Side-chain replacements in a nanobody modelled against CutA

The target was the divalent-cation tolerance protein CutA from Bythopirellula.

Target sequence: MTSFIQIDTTTASEAEAQQISRGLVEQRLVACAHIIGPVSSIYHWKGQVEEDKEWHCLFKTRESLFNKVADAIRKSHSYKCPKIIALPIIEASEDYLAWMNSELLSDL

Starting nanobody, numbered sequentially: QVQLVESGGGLVQAEGSLRLSCLVSGDVRYVVSLGWYRQAPGKQREFVARILYSGYLTYADSVRGRFTISKDNSKKTLYLQMGSLQPEDTAVYYCRLLTANEYWGQGTQVTVSS

Predicted complex (target, then binder):
């Protein structure tokens, strides 16, 4: 696997997704952000299946930055317990990996 | 400061073998790939073999089955085991490190006599 991950979170509004995504990119905590929405979120809540609109935020970053990204998301996210999950990037093109390295903070 | 130093080149007869080494020194972080390239006189530098950070190996068609790339992280050394050498393998061989930047060694000469 590469040393890179995709971090996923969902927000209740597009404005929130934009705010979180812009902040992370500006801080170089993520190399890029993709906002997908509106999406239908379907889940059980209090014994019933519910459906809501949400916005997916997909971030590309280094595994070593996960805790910093997660902390930044929690500080700006409106949900008390937001989804913050990491998916490994098994492989990516050489030029794309080098680009992410150039856009991200150094760990030192 | 990152430095790459190749060694192990020399003169060898056709069908012979050589092992090239590349010592990587300095504070190297965020490696994308390590590889070998070669340049014959009057020709452009060409790809030979590469190891991605993931461990995935890639070889040029002209060397597949004859050359083996490997690394030893504890010794910070990249290797190229070259077998069944032919005169057309004669070139200067360069080590390449890719991070956010591209680093090259100064090269080591390999000469294959017929």
């Amino acid at each position: 696997m590469t040393s890179f991950i995709q971090i996923d979170t969902t927000t209740a509004s597009e404005a929130e997704a934009q705010q979180i995504s812009r902040g992370l990119v500006e801080q170089r905590l993520v190399a890029c952000a993709h906002i997908i929405g509106p999406v239908s979120s379907i889940y059980h809540w209090k014994g019933q299946v519910e459906e809501d609109k949400e916005w997916h935020c997909l971030f590309k970053t280094r595994e070593s930055l996960f805790n910093k990204v997660a902390d930044a998301i929690r500080k700006s996210h409106s949900y008390k317990c937001p989804k913050i999950i990491a998916l490994p990037i098994i492989e990516a093109s050489e030029d794309y990996l080098a680009w992410m390295n150039s856009e991200l903070l150094s760990d030192l | 400061q990152v430095q790459l130093v190749e060694s192990g080149g020399g003169l060898v007869q056709a069908e012979g073998s050589l092992r090239l080494s590349c010592l990587v020194s300095g504070d190297v972080r965020y490696v994308v790939s390590l590889g070998w390239y070669r340049q014959a006189p009057g020709k452009q530098r060409e790809f030979v073999a590469r190891i991605l950070y993931s461990g995935y190996l890639t070889y040029a068609d002209s060397v597949r089955g004859r050359f083996t790339i490997s690394k030893d992280n504890s010794k910070k050394t990249l290797y190229l085991q070259m077998g069944s050498l032919q005169p057309e393998d004669t070139a200067v061989y360069y080590c390449r490190l890719l991070t956010a930047n591209e680093y090259w060694g100064q090269g080591t000469q390999v000469t294959v006599s017929s």

Every structure and binding outcome described here was predicted by computation, and none was measured.

1. The starting nanobody was the first template, and it received V32->W and T99->V. In CDR1, V32 lay against target helix residues E94, L97 and A98, while T99 in CDR3 only grazed target A98 and N101. The predicted result was impaired binding. No reliable pose emerged. Tryptophan may have been too large for the space against the helix, although the two replacements were not separated.

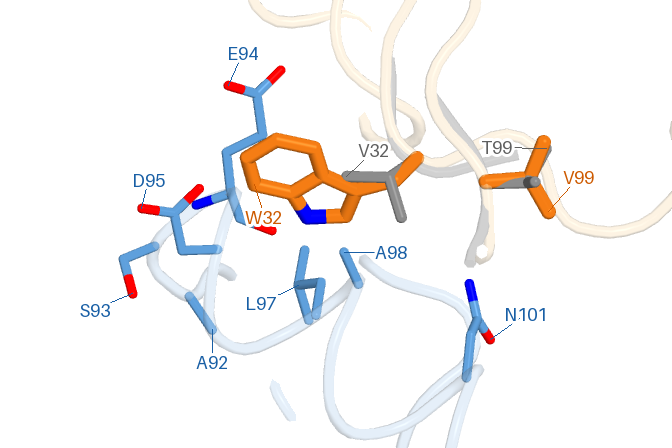
V32->W and T99->V, laid onto the template's pose near target E94, L97, A98 and N101, with old side chains gray, new ones orange and target residues blue. Throughout, dashed lines are the polar contacts of just the one model drawn; only those that persist from model to model count as bonds in the text.

2. This variant combined Y30->S and A100->N. Y30 rested on target R62, S106 and D107 and hydrogen-bonded to N101 and D107; A100 lay against target N101 and S102. The variant was predicted to bind less well than the template. It could not be placed with confidence. Serine probably could not cover the surface that the aromatic ring had, though the larger residue at 100 may also have contributed.

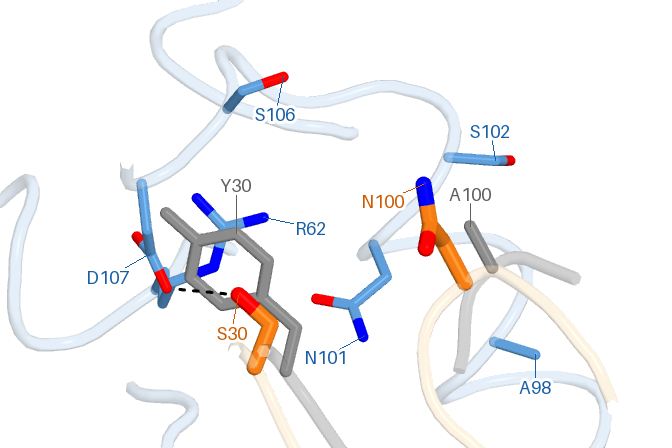
Y30->S and A100->N near target R62, N101, S102, S106 and D107.

3. R29->W and T99->W altered the CDR1 arginine that touched the target's terminal L108 and the threonine at the edge of its helix. Swapping in the tryptophans was expected to leave a weaker binder. The model found no dependable arrangement, so the contacts did not explain the loss.

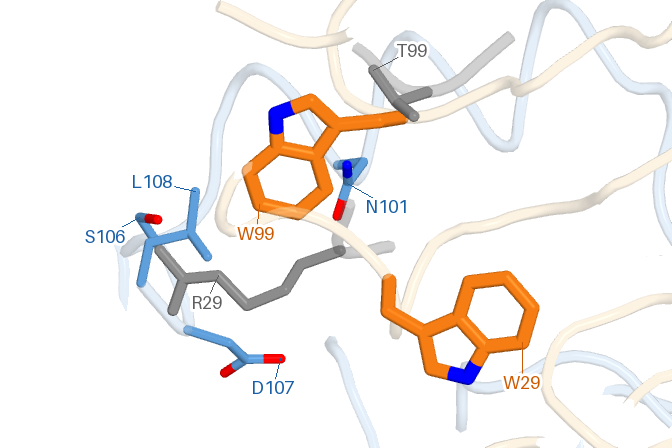
R29->W and T99->W near target N101, S106, D107 and L108.

4. R29->K, S33->N and L98->Y were made together. R29 touched target L108, S33 hydrogen-bonded to target E94, and L98 lay over target E94 and A98. The complex was predicted to form less readily. Its geometry was uncertain, but two of the replacements enlarged residues beside E94 and may have crowded it.

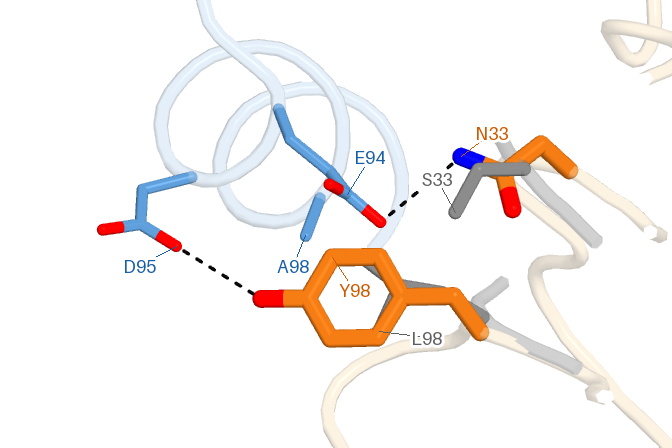
L98->Y and S33->N near target E94, D95 and A98.

5. S33->N was then made alone, replacing the hydroxyl that bonded to target E94. The computed effect on binding was unfavorable. Again no pose was trustworthy, so this replacement sufficed to unsettle the model. Asparagine can donate hydrogen bonds, but its longer side chain probably did not fit where serine met the carboxylate.

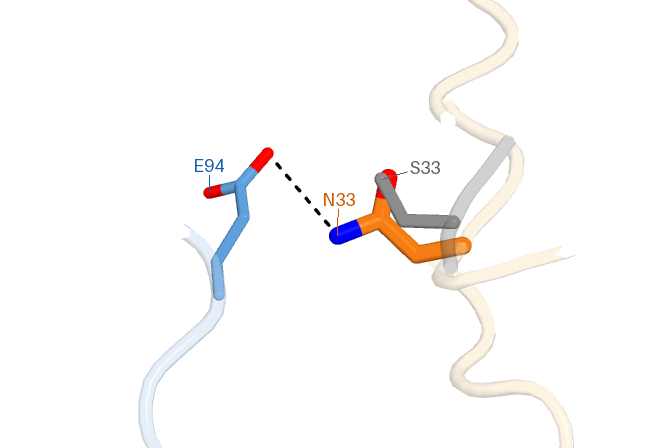
S33->N beside target E94.

6. In CDR2, L52->I was paired with Y53->F. L52 made only glancing contact with target E91 and E94, and Y53 lay on target T2 and S3. The predicted effect on binding was positive, and the variant became the template. F53 now sat among target F4, I89, I90, E91 and L97, while I52 brushed M1 and E91. Binder V31 gained contact with target M1 and backbone hydrogen bonds to T2, whereas binder R29 and S54 lost their contacts. Without a hydroxyl, the ring plausibly settled more easily into this largely hydrophobic patch, though a contribution from I52 could not be excluded.

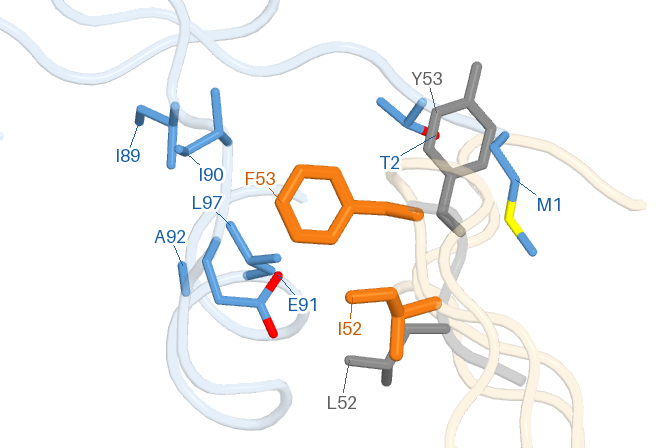
Y53->F and L52->I near target M1, T2, I89, I90, E91 and L97.

7. S33->V put a branched, nonpolar group in place of the serine bonded to target E94. The prediction was a severe impairment. No credible pose remained. Valine cannot hydrogen-bond through its side chain, and together with the asparagine result this suggested that the position needed both small size and a hydroxyl.

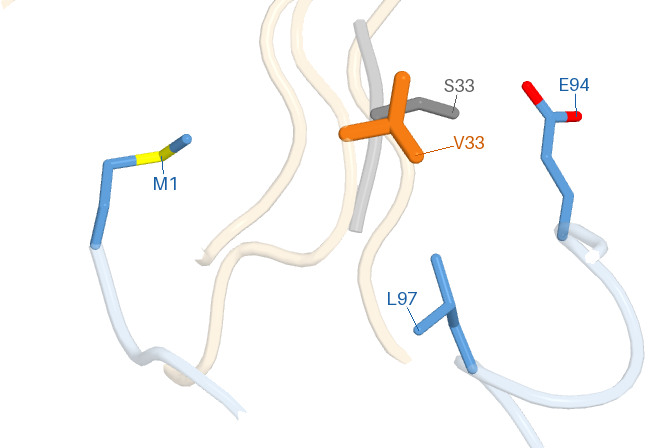
S33->V near target M1, E94 and L97.

8. L98->F changed the CDR3 leucine covering target E94 and A98. The variant was predicted to bind far less well than the template. It had no well-defined placement. A rigid aromatic ring probably fitted poorly against this part of the helix, as the earlier variant containing tyrosine had also suggested.

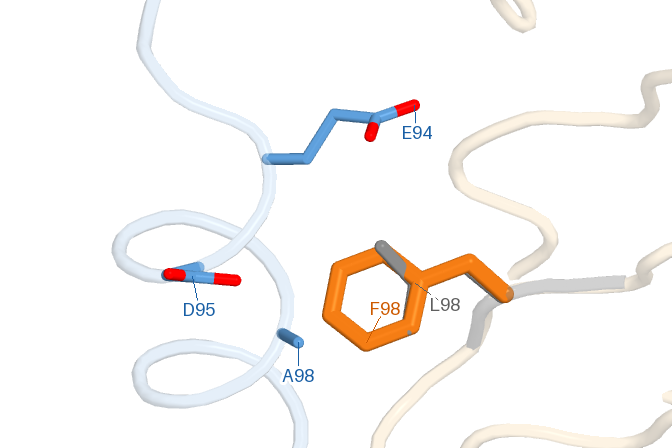
L98->F, laid onto the template's pose near target E94, D95 and A98.

9. T58->K replaced a CDR2 residue with no persistent target contact. The lysine was expected to make the nanobody a stronger binder, and it was carried forward. K58 formed a salt bridge with target E91. Binder F53 gained contact with target T2 and binder S54 bonded to the backbone of target I90, although V31 lost its backbone-to-backbone bond with T2. The long, positive side chain apparently reached an acidic group that threonine could not.

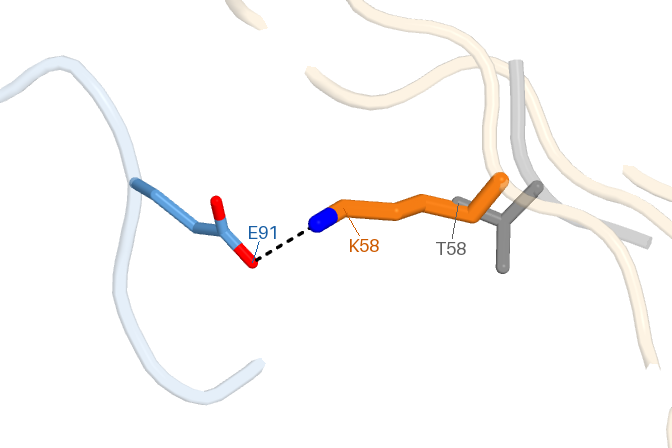
T58->K beside target E91.

10. R50->K and S54->T followed. R50 lay against target E94 and formed a salt bridge with it, and S54 bonded to the backbone of target I90. The complex was predicted to form more readily, and both replacements entered the template. K50 kept the arginine's contacts, while T54 traded the hydrogen bond for packing against I90. Binder F53 left I90 but gained a backbone-to-backbone bond with target T2. Threonine's extra methyl group may have suited the nonpolar neighbour, but neither replacement was tested alone.

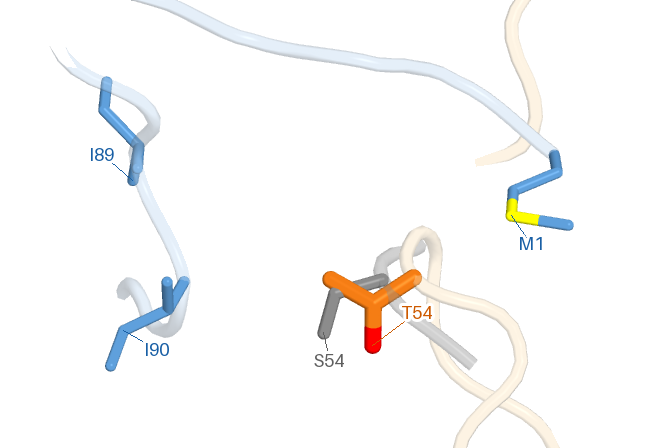
S54->T near target M1, I89 and I90.

11. I52->V shortened a residue that by now had no stable contact with the target. The computed effect on binding was essentially null, and the template was retained. V52 just brushed target M1, and binder F53 lost its packing on target T2. The deleted methyl group had presumably contributed little.

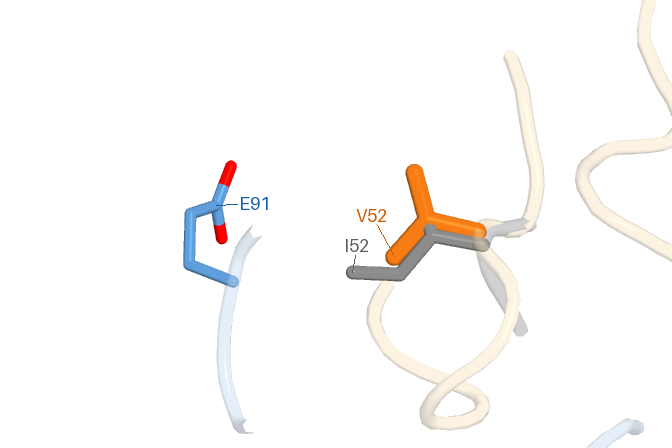
I52->V near target E91.

12. This variant carried V31->T, V32->W and R96->Y. The V31 backbone bonded to target T2, V32 lay on target E94 and L97, and R96 in CDR3 formed a salt bridge with E94. The predicted effect was strongly negative. No pose could be trusted. Lost charge pairing at 96 and added bulk at 32 were both plausible causes.

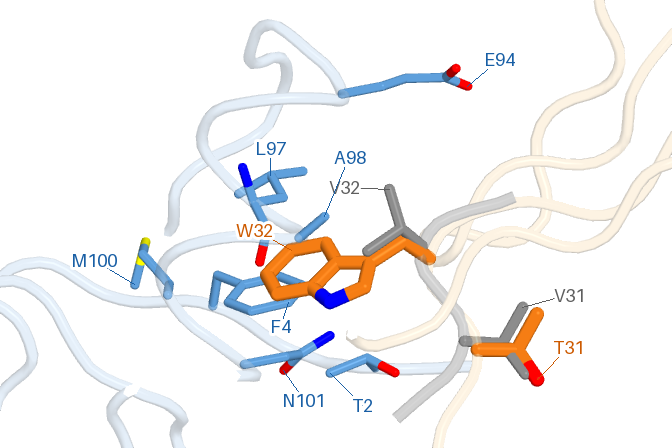
V32->W and V31->T, laid onto the template's pose near target T2, F4, E94, L97 and A98.

13. V32->L and F53->L changed two residues that shared target L97. V32 also touched target E94, and F53 contacted target T2, F4, I89 and E91. Binding was predicted to be greatly impaired. The nanobody had no reliable position. Both replacements preserved hydrophobicity, which suggested that shape mattered at one or both sites.

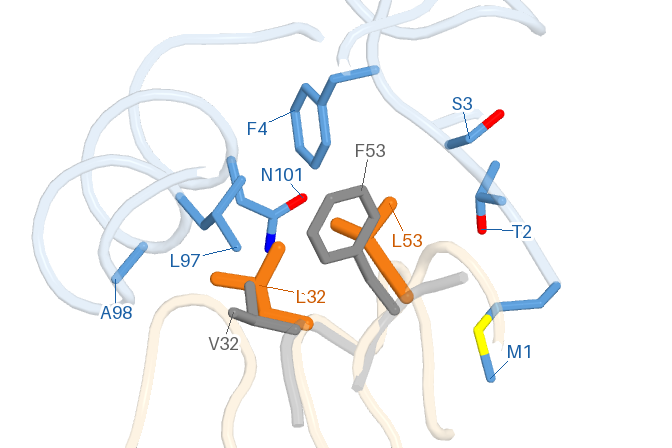
F53->L and V32->L near target T2, F4, L97 and A98.

14. T54->I replaced the threonine resting on target I90. The variant was expected to bind less well than the template. I54 still lay on I90 and no other contact changed, so the contacts left the decline unexplained. A small hydroxyl-bearing residue may simply have suited this position better.

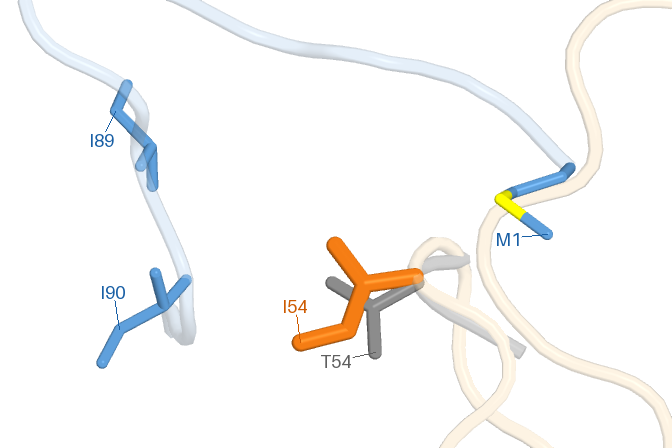
T54->I near target M1, I89 and I90.

15. I52->W and F53->Y altered the isoleucine that lacked a stable contact and the ring lodged among target T2, F4, I89, E91 and L97. The exchange was predicted to leave a weaker binder. W52 reached target E91, E94 and L97 and bonded to the I90 backbone. Y53 stayed on target T2, F4 and L97 and bonded to the I89 backbone, but lost its packing on I89 and E91 and its backbone bond with T2. The new contacts may therefore have come at the cost of a well-seated ring.

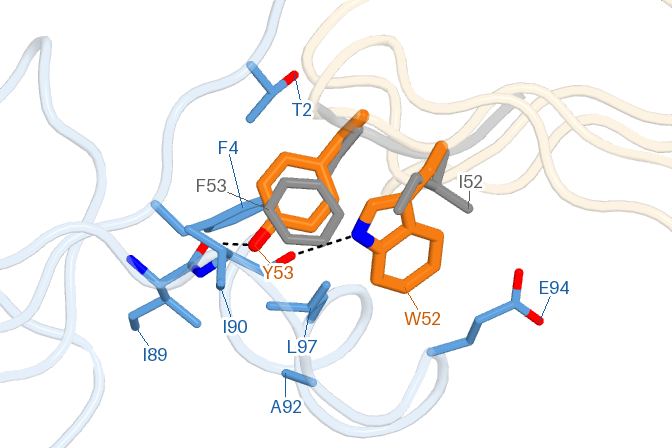
F53->Y and I52->W near target T2, F4, I89, I90, E94 and L97.

16. T54->V, L98->I and T99->P were combined. T54 touched target I90, L98 covered target E94 and A98, and T99 skimmed target A98 and N101. The complex was predicted to form far less readily. No convincing pose was obtained. Proline and a branch close to the backbone may have distorted CDR3, although the hydroxyl at 54 was also lost.

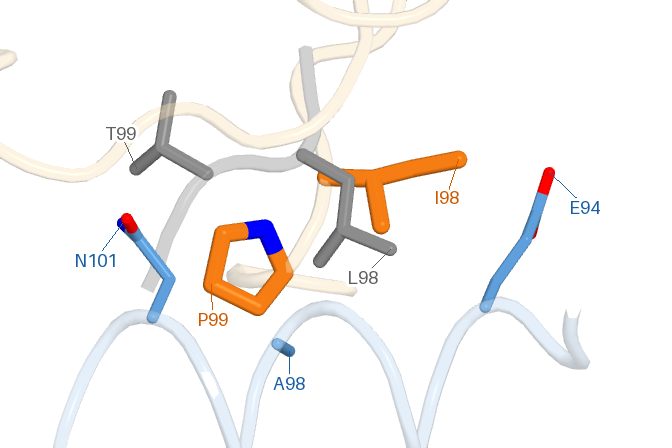
L98->I and T99->P near target E94, A98 and N101.

17. K50->Q and F53->L replaced the lysine paired with target E94 and the ring beside target F4, I89 and L97. The computed effect was highly unfavorable. The binding geometry was unresolved. Glutamine cannot form a salt bridge, and leucine offers less surface than phenylalanine, so either could have been responsible.

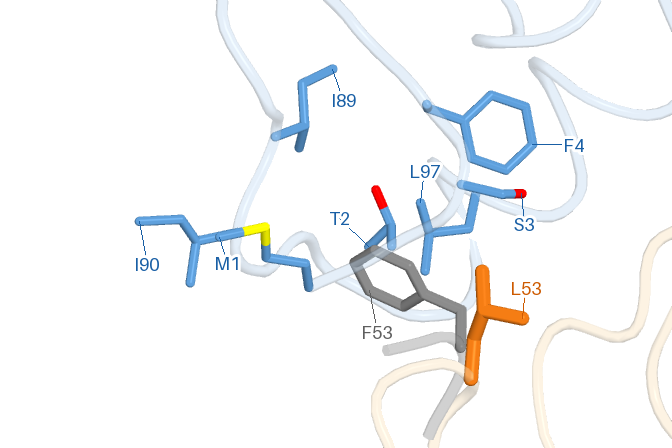
F53->L near target T2, F4, I89, I90 and L97.

18. I51->F, I52->V and Y56->Q changed three CDR2 residues, none in lasting contact with the target. The predicted effect was positive, and the variant became the template. F51 lay against target M1, V52 grazed M1 and E94, and Q56 remained out of contact. Binder R29 exchanged a bond to the target D107 backbone for contact with L108, and F53 lost its packing on target T2. Since I52->V alone had been neutral, the ring against methionine was a plausible source of the gain, though Q56 may have acted indirectly.

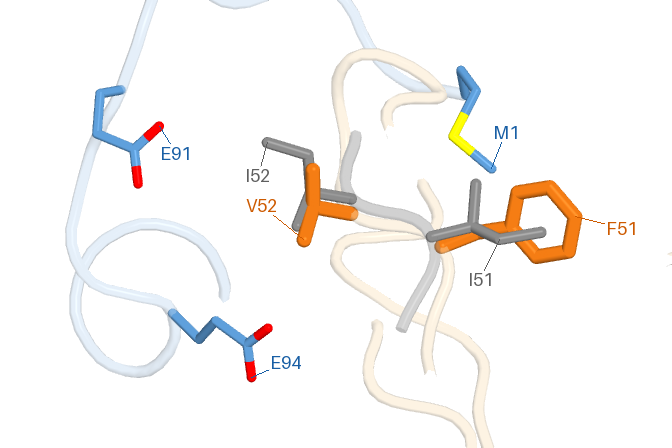
I52->V and I51->F near target M1, E91 and E94.

19. Y30->D, V32->P and F53->Y were introduced together. Y30 contacted target T2, R62, N101, S106 and D107; V32 lay on target E94 and L97; and F53 occupied the patch around target F4 and I89. The prediction was a large impairment. No secure pose was found. Aspartate may have been repelled by D107, proline may have strained CDR1, and the hydroxyl may have unseated the ring.

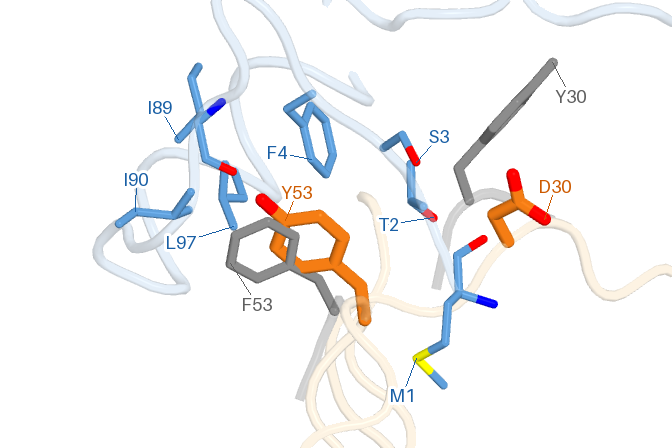
F53->Y and Y30->D, laid onto the template's pose near target T2, F4, I89, I90 and L97.

The best design was variant 18, which carried R50->K, I51->F, L52->V, Y53->F, S54->T, Y56->Q and T58->K. It was predicted to bind far better than the starting nanobody, with moderate confidence in the modelled interface.

Final sequence: QVQLVESGGGLVQAEGSLRLSCLVSGDVRYVVSLGWYRQAPGKQREFVAKFVFTGQLKYADSVRGRFTISKDNSKKTLYLQMGSLQPEDTAVYYCRLLTANEYWGQGTQVTVSS

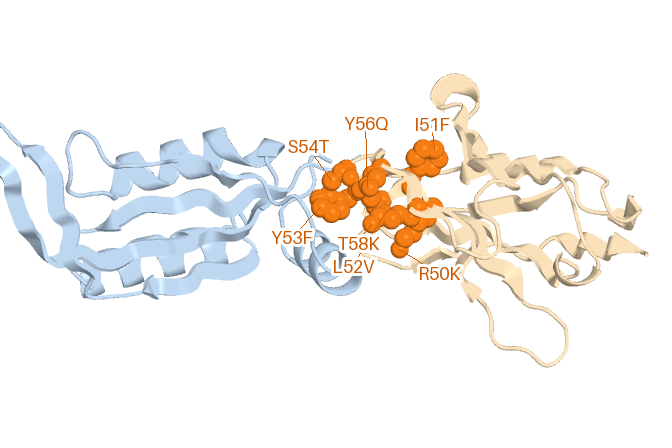
The whole final complex, with the target pale blue, the nanobody pale orange and side chains that differ from the start as orange spheres.

The predictions favored a binder that surrounded target E94 with a small hydroxyl at 33 and positive charges at 50 and 96, and that met the same helix with compact nonpolar residues: V32, L98 and A100. They favored phenylalanine at 53 for the patch formed by target F4, I89, I90 and L97, backbone bonds from binder 31 and 53 to target T2, and a ring at 51 against target M1. Binder Y30 held the target's C-terminal loop. Lysine at 58 and threonine at 54 accompanied gains, although their contacts with target E91 and I90 were not evident in the final model.

The clearest changes to avoid, each tested alone, were asparagine or valine at 33, phenylalanine at 98 and isoleucine at 54. Variants that replaced Y30 or V32, removed the charge at 50 or 96, or put leucine or tyrosine in place of F53 also fared worse in the predictions, but always alongside other replacements. Overall, the models favored leaving the CDR1 and CDR3 contacts intact and refining CDR2.